Designing a minibinder against a WbuC cupin domain

The target was the cupin fold metalloprotein WbuC cupin domain-containing protein from Bacteroidales.

Target sequence: MKLDKQLFDLVAKLAAESPRLRMNYDLRDSEEEDGQRMLNVLLPGTKSAIHRHTDTSEVVVCIYGSAIERFYDDEGKETEMVVMTAGSKCPGVVVEQGRYHSLEATNETGVIFEAKAHKYHPIKTEDVLDK

Starting binder sequence: QLLEAYGFSISSAEYLEMFKAYVEVDRGADFDDLSDEERRRLFEQFLRKLEEMLERDAEYDSSSDAYFGV

In silico complex, binder last:
């Protein structure tokens, strides 16, 4: 399977109908696989809540277009911003365990690859700084 | 349709184009070269993948939208 524009456009059609303006595409061999490896297709206007993962770090790499990772202190004040751009000097980041962050699109479609050691689970209310 | 059950509005023509793209991405094969039996089997796989994506998206609505390590 190729990770190409045909795949990104397929997922983007679903993302455009989602209230969040983004859509993931699971790349695992099965749902039982413990770990996360997926694409996340981001449309202009998508923005995640400010949240943290206390179990593992994660790797985020932009493979098409661009995306923004923002980092925050425990009071929700922005401390760092990274524009990840495919094929640039900075295509991705490592989000350290326990670090508050958010993901958002730029003014174009962005596609990121995400990997973590543990599979998806709902984030606890205490790990969200959503205002 | 499945998309309509999740509140998505995608036309039959768009749905067919999505299925064709899925076939070409997943199999590297031209859709028009497939037998009716192969198209039917791949359509079932496409529907399962689509349902998986929509179920995960719905879980976002029922929980914090911060999951997936975003």

All structures and effects on binding described here were computed rather than measured, and may be mistaken.

The first step changed binder Phe8 to Tyr and Ser9 to Lys, and left the predicted stability of the complex about the same. In this loop, Tyr8 kept the ring's packing against target Leu14, Glu17 and Met23, though not Ser18. Position 9 hydrogen bonded to target Glu17 through its backbone, which lysine could do as well as serine. The starting design remained the parent, the design on which the next replacements were made.

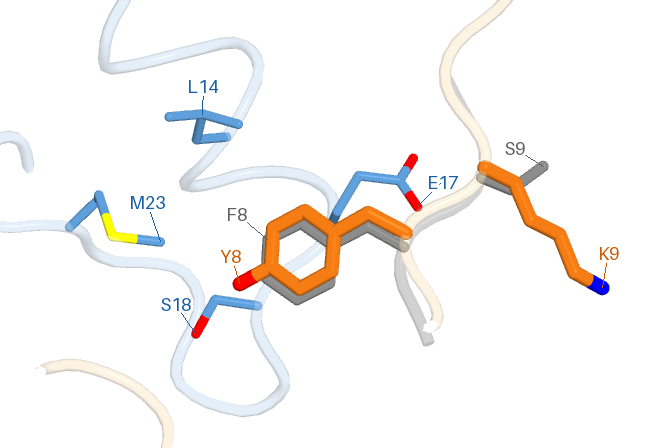
Phe8 to Tyr and Ser9 to Lys, with old side chains in gray, new ones in orange, and target Leu14, Glu17, Ser18 and Met23 in blue. The close-ups each come from a single predicted structure, whose polar contacts are dashed; only those that persist from model to model count as bonds in the text.

Changing binder Ser9 to Asn made no appreciable difference to predicted stability. The backbone hydrogen bond to target Glu17 persisted, suggesting that it depended little on the side chain. The parent was kept.

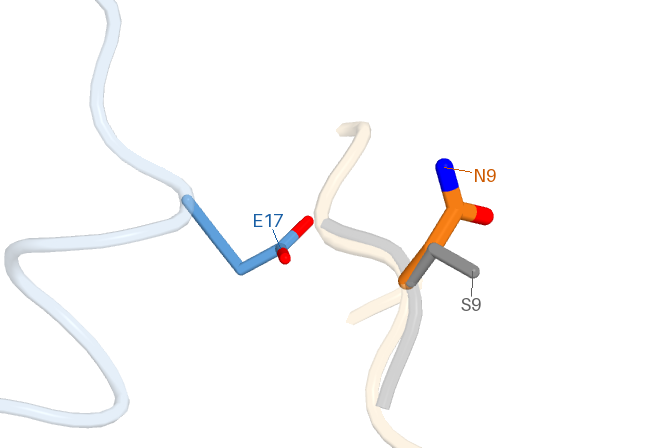
Ser9 to Asn beside target Glu17.

The next step combined binder Tyr22 to Phe, Glu52 to Ser and Phe68 to Ala, and was predicted to stabilize the complex. In helix 3, Glu52 had placed its negative charge near target Asp26 and Glu31, whereas Ser52 hydrogen bonded to Glu31. Position 22, in helix 2, only grazed the target with either ring. In the terminal loop, Ala68 gave up packing against target Gln36 and Tyr120. Elsewhere, binder Asp26 took over from Val25 against target Met1 and gained a hydrogen bond to target Tyr25. Relief of charge repulsion was a plausible cause, but no replacement was tested alone. All three entered the new parent.

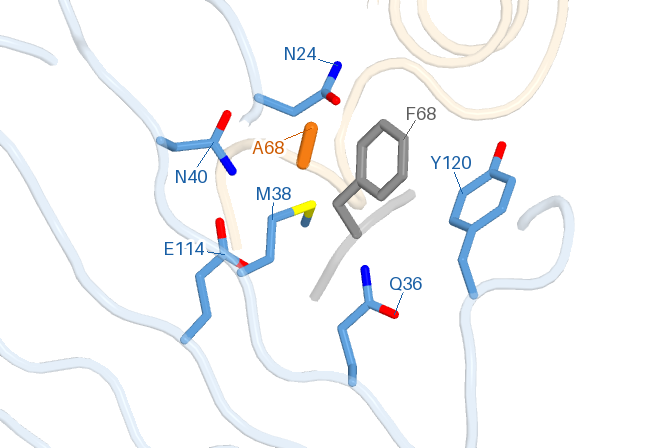
Phe68 to Ala among target Gln36, Met38, Asn40 and Tyr120.

Binder Ala66 to Asp was predicted to destabilize the complex. This terminal loop alanine had rested against target His51, while the aspartate made only a glancing contact with target Ala49. In this parent, the charged group apparently gained nothing to offset the lost packing, and it was discarded.

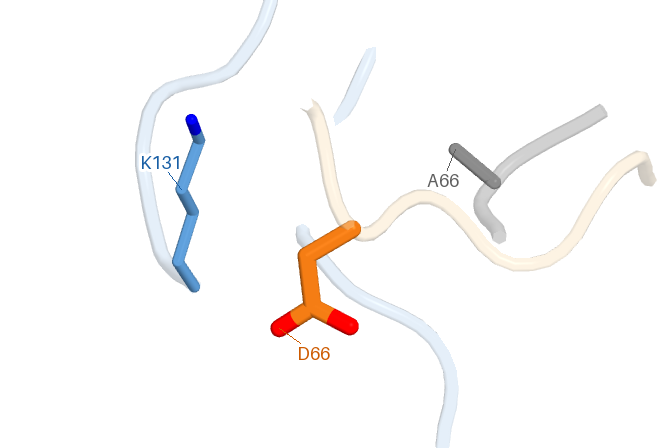
Ala66 to Asp, with the old binder laid onto the new pose and target Lys131 drawn.

Together, binder Asp57 to Glu, Asp65 to Glu and Gly69 to His lowered the predicted stability of the complex. Glu57, in helix 3, retained the aspartate's contacts with target Ser18, Arg20 and Met23. Loop position 65 stayed at the fringe of the interface, and His69 added packing against target Met38 and Tyr120 where glycine had had no lasting contact. These contacts did not explain the decline, and the parent stood.

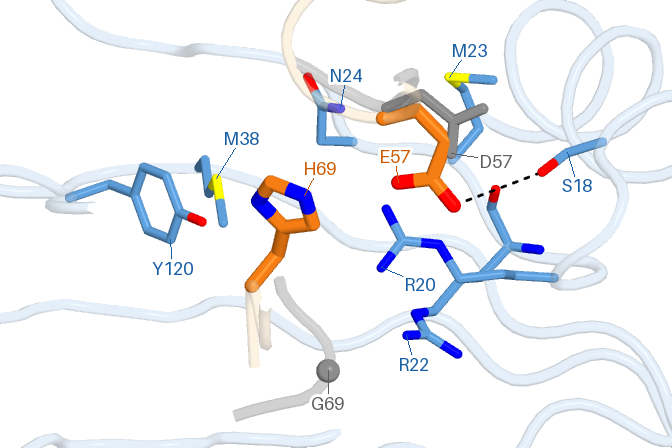
Asp57 to Glu and Gly69 to His with target Ser18, Arg20, Met23, Met38 and Tyr120.

Made alone, binder Asp57 to Glu was also predicted to destabilize the complex. Either acid formed a hydrogen bond to target Ser18, a salt bridge and backbone hydrogen bond to target Arg20, and packing against target Met23. Because the charge was conserved, the extra methylene group probably fitted the site less comfortably. This replacement could have accounted for the preceding result, and it was not kept.

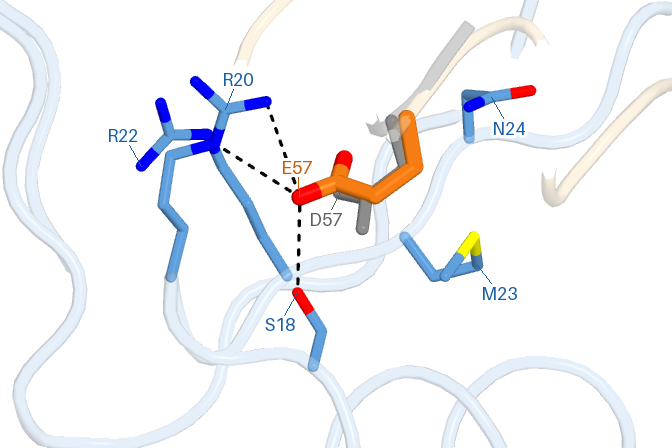
Asp57 to Glu beside target Ser18, Arg20 and Met23.

Binder Asp57 to His followed, and was predicted to destabilize the complex greatly. The binder could no longer be placed reliably on the target, so no new contacts could be assigned. Histidine is bulkier than aspartate and lacks the negative charge that had paired with target Arg20. Taken with the glutamate result, this suggested that both charge and size mattered. The parent retained Asp57.

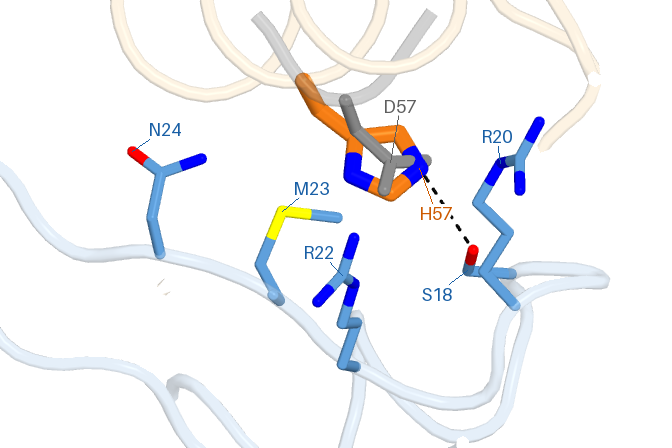
Asp57 to His with target Ser18, Arg20 and Met23.

Binder Phe8 to Tyr and Ser9 to Lys were then tried on the parent carrying Phe22, Ser52 and Ala68, and this time were predicted to stabilize the complex. Tyr8 lay against target Leu14, Glu17, Ser18 and Met23, just as phenylalanine had, and Lys9 preserved the backbone bond to target Glu17. Binder Val25 lost contact with target Leu7. The contacts offered no clear reason for the gain, which may have depended on the rest of the sequence. Both replacements were carried forward.

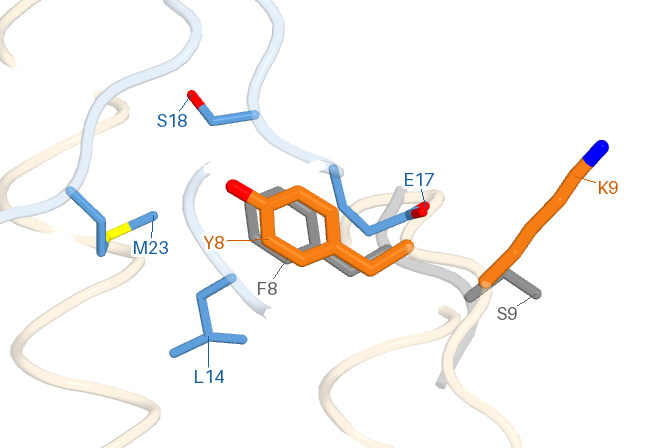
Phe8 to Tyr and Ser9 to Lys against target Leu14, Glu17, Ser18 and Met23.

For binder Lys9 to Glu, Asp26 to Asn and Val70 to Gln, the prediction was a strong destabilization of the complex. Glu9 kept the backbone bond to target Glu17. Asn26, in helix 2, still touched target Met1 but lost the hydrogen bond to target Tyr25. At the end of the chain, Val70 had packed against target Leu103 and made a backbone hydrogen bond to target Glu114; the longer, polar Gln70 lay against target Met38 and Tyr120 instead. Either loss could have contributed, and the set was rejected.

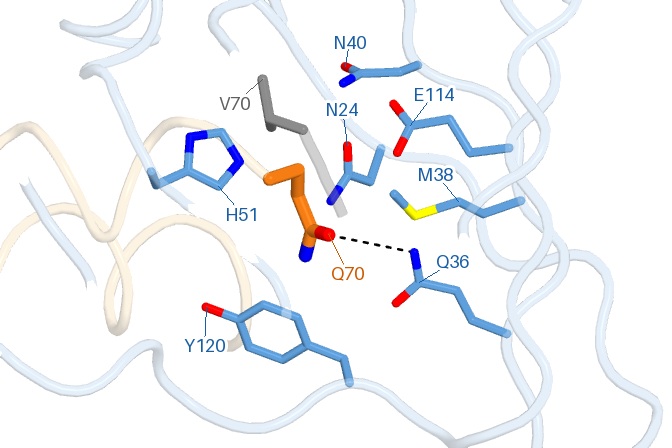
Val70 to Gln among target Met38, His51, Glu114 and Tyr120.

The single binder replacement Val25 to Ser was predicted to stabilize the complex. Valine, in helix 2, had simply leaned on target Gln6. Serine hydrogen bonded to target Asp4 and Gln6, and its backbone paired with that of target Lys2. A small hydroxyl side chain probably suited this polar patch better than a branched hydrocarbon. Among other shifts, binder Asp26 gained packing against target Tyr25, and binder Tyr60 a hydrogen bond to target Asn24. This design became the parent.

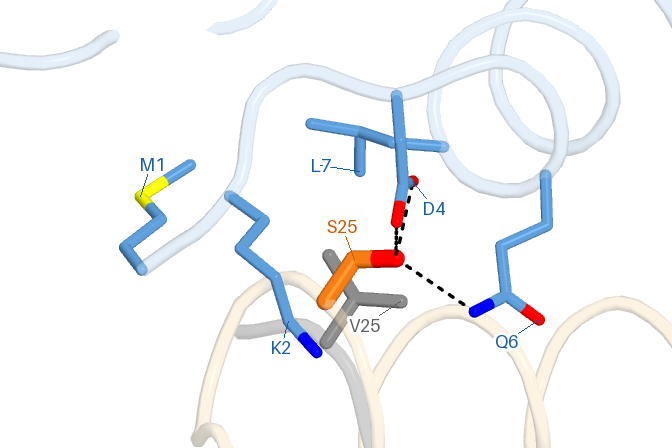
Val25 to Ser near target Lys2, Asp4 and Gln6.

Binder Ala66 to Asp, repeated on this parent, was predicted to be roughly neutral. Alanine had packed against target His51 and Val128, with a backbone hydrogen bond to His51. Aspartate exchanged these for backbone hydrogen bonds to target Arg22 and Ala49, while binder Tyr67 moved against target His51. Such compensation within the loop may explain why the earlier penalty did not recur. The parent kept its alanine.

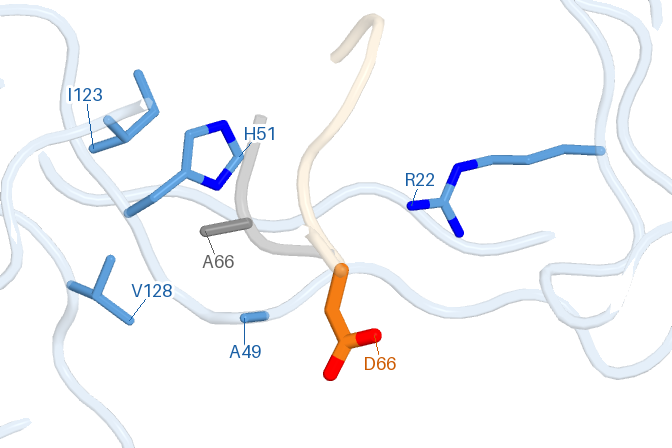
Ala66 to Asp among target Arg22, Ala49, His51 and Val128.

Changing binder Met53 to Trp was predicted to destabilize the complex markedly. From helix 3, methionine had fitted against the hydrophobic surface of target Val11, Leu14 and Tyr25. Tryptophan reached target Leu10 in place of Val11 and hydrogen bonded to the backbone of target Asn24, but binder Tyr8, Ile10 and Asp26 lost their packing against target Met23, Lys13 and Met1, respectively. The large, rigid ring probably disturbed a fit that flexible methionine allowed, and it was dropped.

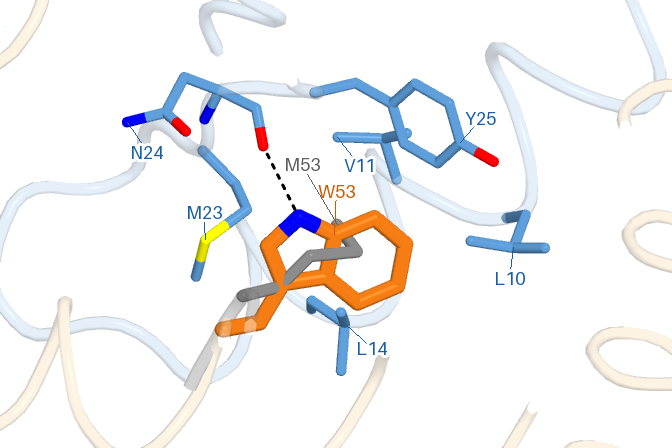
Met53 to Trp against target Leu10, Val11, Leu14, Asn24 and Tyr25.

Binder Gly7 to Asn with Glu24 to Asp brought a large predicted destabilization. Loop residue Gly7 had only brushed target Glu17, and Asn7 made no persistent contact. In helix 2, Asp24 kept the hydrogen bond to target Gln6 and gained a salt bridge to target Lys2, but sat near the like charge of target Asp4. Binder Ser25 also lost its hydrogen bonds to target Asp4 and Gln6. Disruption of this polar patch was one possible cause, and loss of glycine's backbone freedom another. Neither replacement was retained.

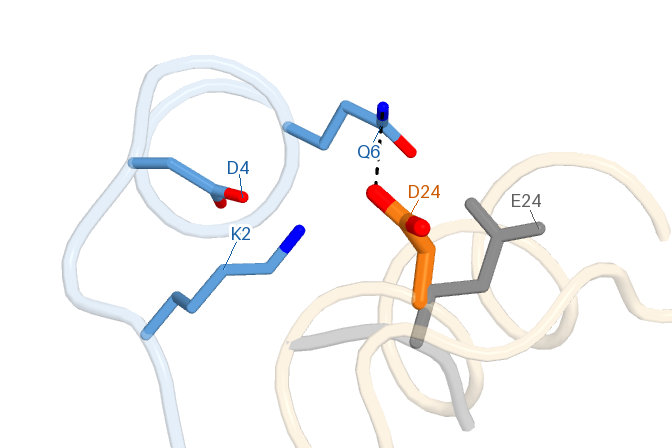
Glu24 to Asp near target Lys2, Asp4 and Gln6.

With binder Glu24 to Asn, predicted stability hardly moved. Asparagine lost the hydrogen bond to target Gln6 and only skimmed that residue and target Lys2. Neither that bond nor a negative charge at position 24 therefore seemed essential. The parent was unchanged.

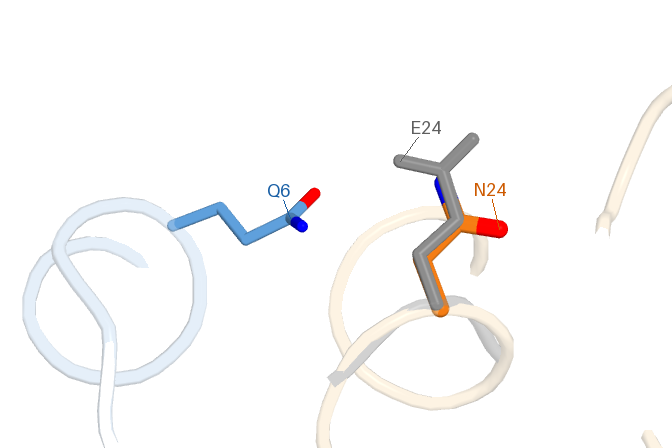
Glu24 to Asn beside target Gln6.

Pairing binder Arg56 to Gln with Ala66 to Asp was predicted neither to stabilize nor to destabilize the complex appreciably. Arg56, in helix 3, had formed salt bridges with target Asp26 and Glu31 while lying near the positive target Arg28. Gln56 only lightly touched target Asn24, so lost attraction may have been balanced by lost repulsion. Asp66 again made backbone bonds to target Arg22 and Ala49. The pair was not adopted.

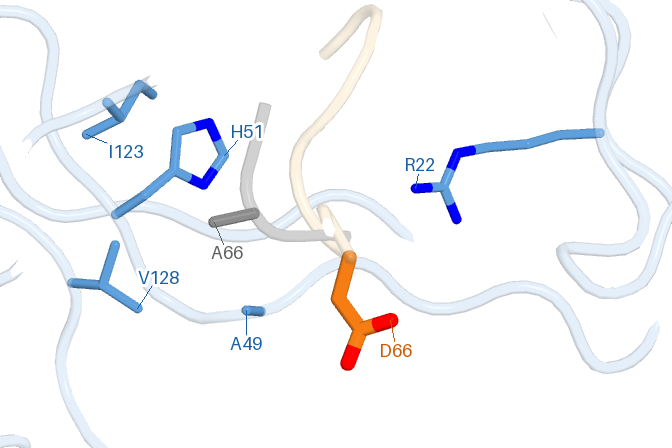
Ala66 to Asp with target Arg22, Ala49, His51, Ile123 and Val128.

A step combining binder Met18 to Leu, Ala66 to Asp and Val70 to Leu was predicted to destabilize the complex severely. No dependable bound arrangement emerged. In the parent, Met18 of helix 2 had packed against target Leu10, Lys13 and Leu14, and Val70 against target His53 and His101. Since Asp66 alone had been tolerated in this parent, suspicion fell on the leucines. All three replacements were discarded.

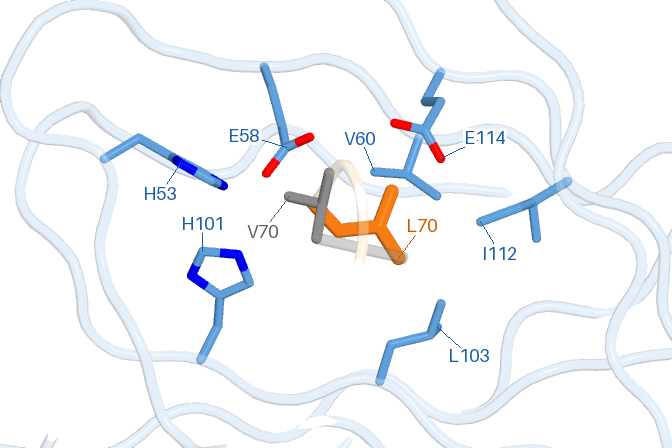
Val70 to Leu with target His53, Glu58, His101 and Leu103.

Binder Met18 to Leu, Glu24 to Asn and Val70 to Leu likewise gave a severe predicted destabilization, and the binder's position was again uncertain. Asn24 had been neutral alone, so the shared leucines were the likely cause, although their effects were not separated. Leucine is branched where methionine is slender, and is longer than valine, so hydrophobic character apparently did not suffice at one or both sites. The parent was retained.

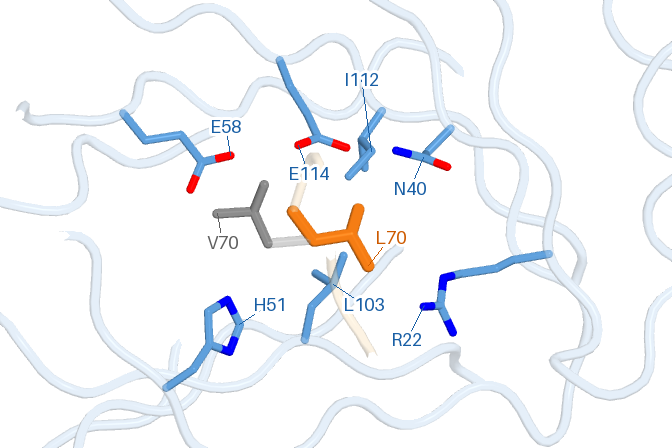
Val70 to Leu with target His51, Glu58, Leu103 and Glu114.

The best design overall carried Phe8 to Tyr, Ser9 to Lys, Tyr22 to Phe, Val25 to Ser, Glu52 to Ser and Phe68 to Ala. It was predicted to form a far more stable complex than the starting binder, and its interface was modelled with confidence.

Final binder sequence: QLLEAYGYKISSAEYLEMFKAFVESDRGADFDDLSDEERRRLFEQFLRKLESMLERDAEYDSSSDAYAGV

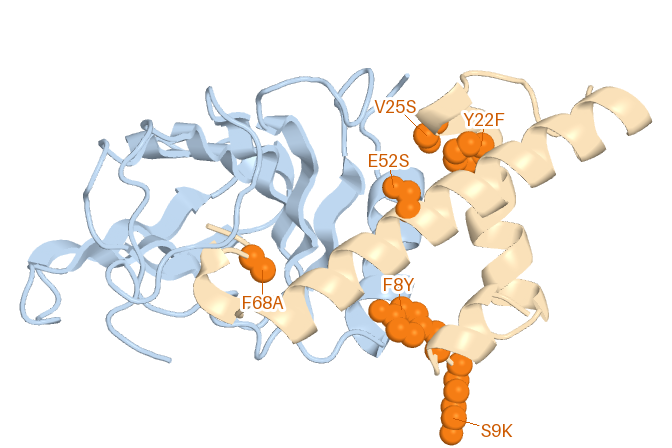
The whole final complex, with the target in pale blue, the binder in pale orange, and side chains that differ from the start as orange spheres.

The predictions favored a binder that covered the hydrophobic surface of target Leu10, Val11, Leu14, Met23 and Tyr25 with an aromatic ring at position 8 and flexible methionines at 18 and 53. Around this surface they favored short polar side chains: binder Asp57 at target Ser18 and Arg20, accompanied by salt bridges from binder Asp61 and Asp65 to the same arginine, and binder Ser25 at target Lys2, Asp4 and Gln6. Support for Met18 came only from combined replacements, as did that for binder Asp26 beside target Tyr25, an uncharged Ser52 beside target Glu31, a small Ala68, and a compact Val70 against target His53 and His101.

The clearest things to avoid, according to the predictions, were tryptophan at binder position 53 and glutamate or histidine at 57. Leucines at 18 and 70 together, and the combinations containing Gln70 or Asp24, were also strongly disfavored, while Asp66 was at best neutral. Binder position 9, which met the target through its backbone, appeared to leave more freedom in the choice of side chain.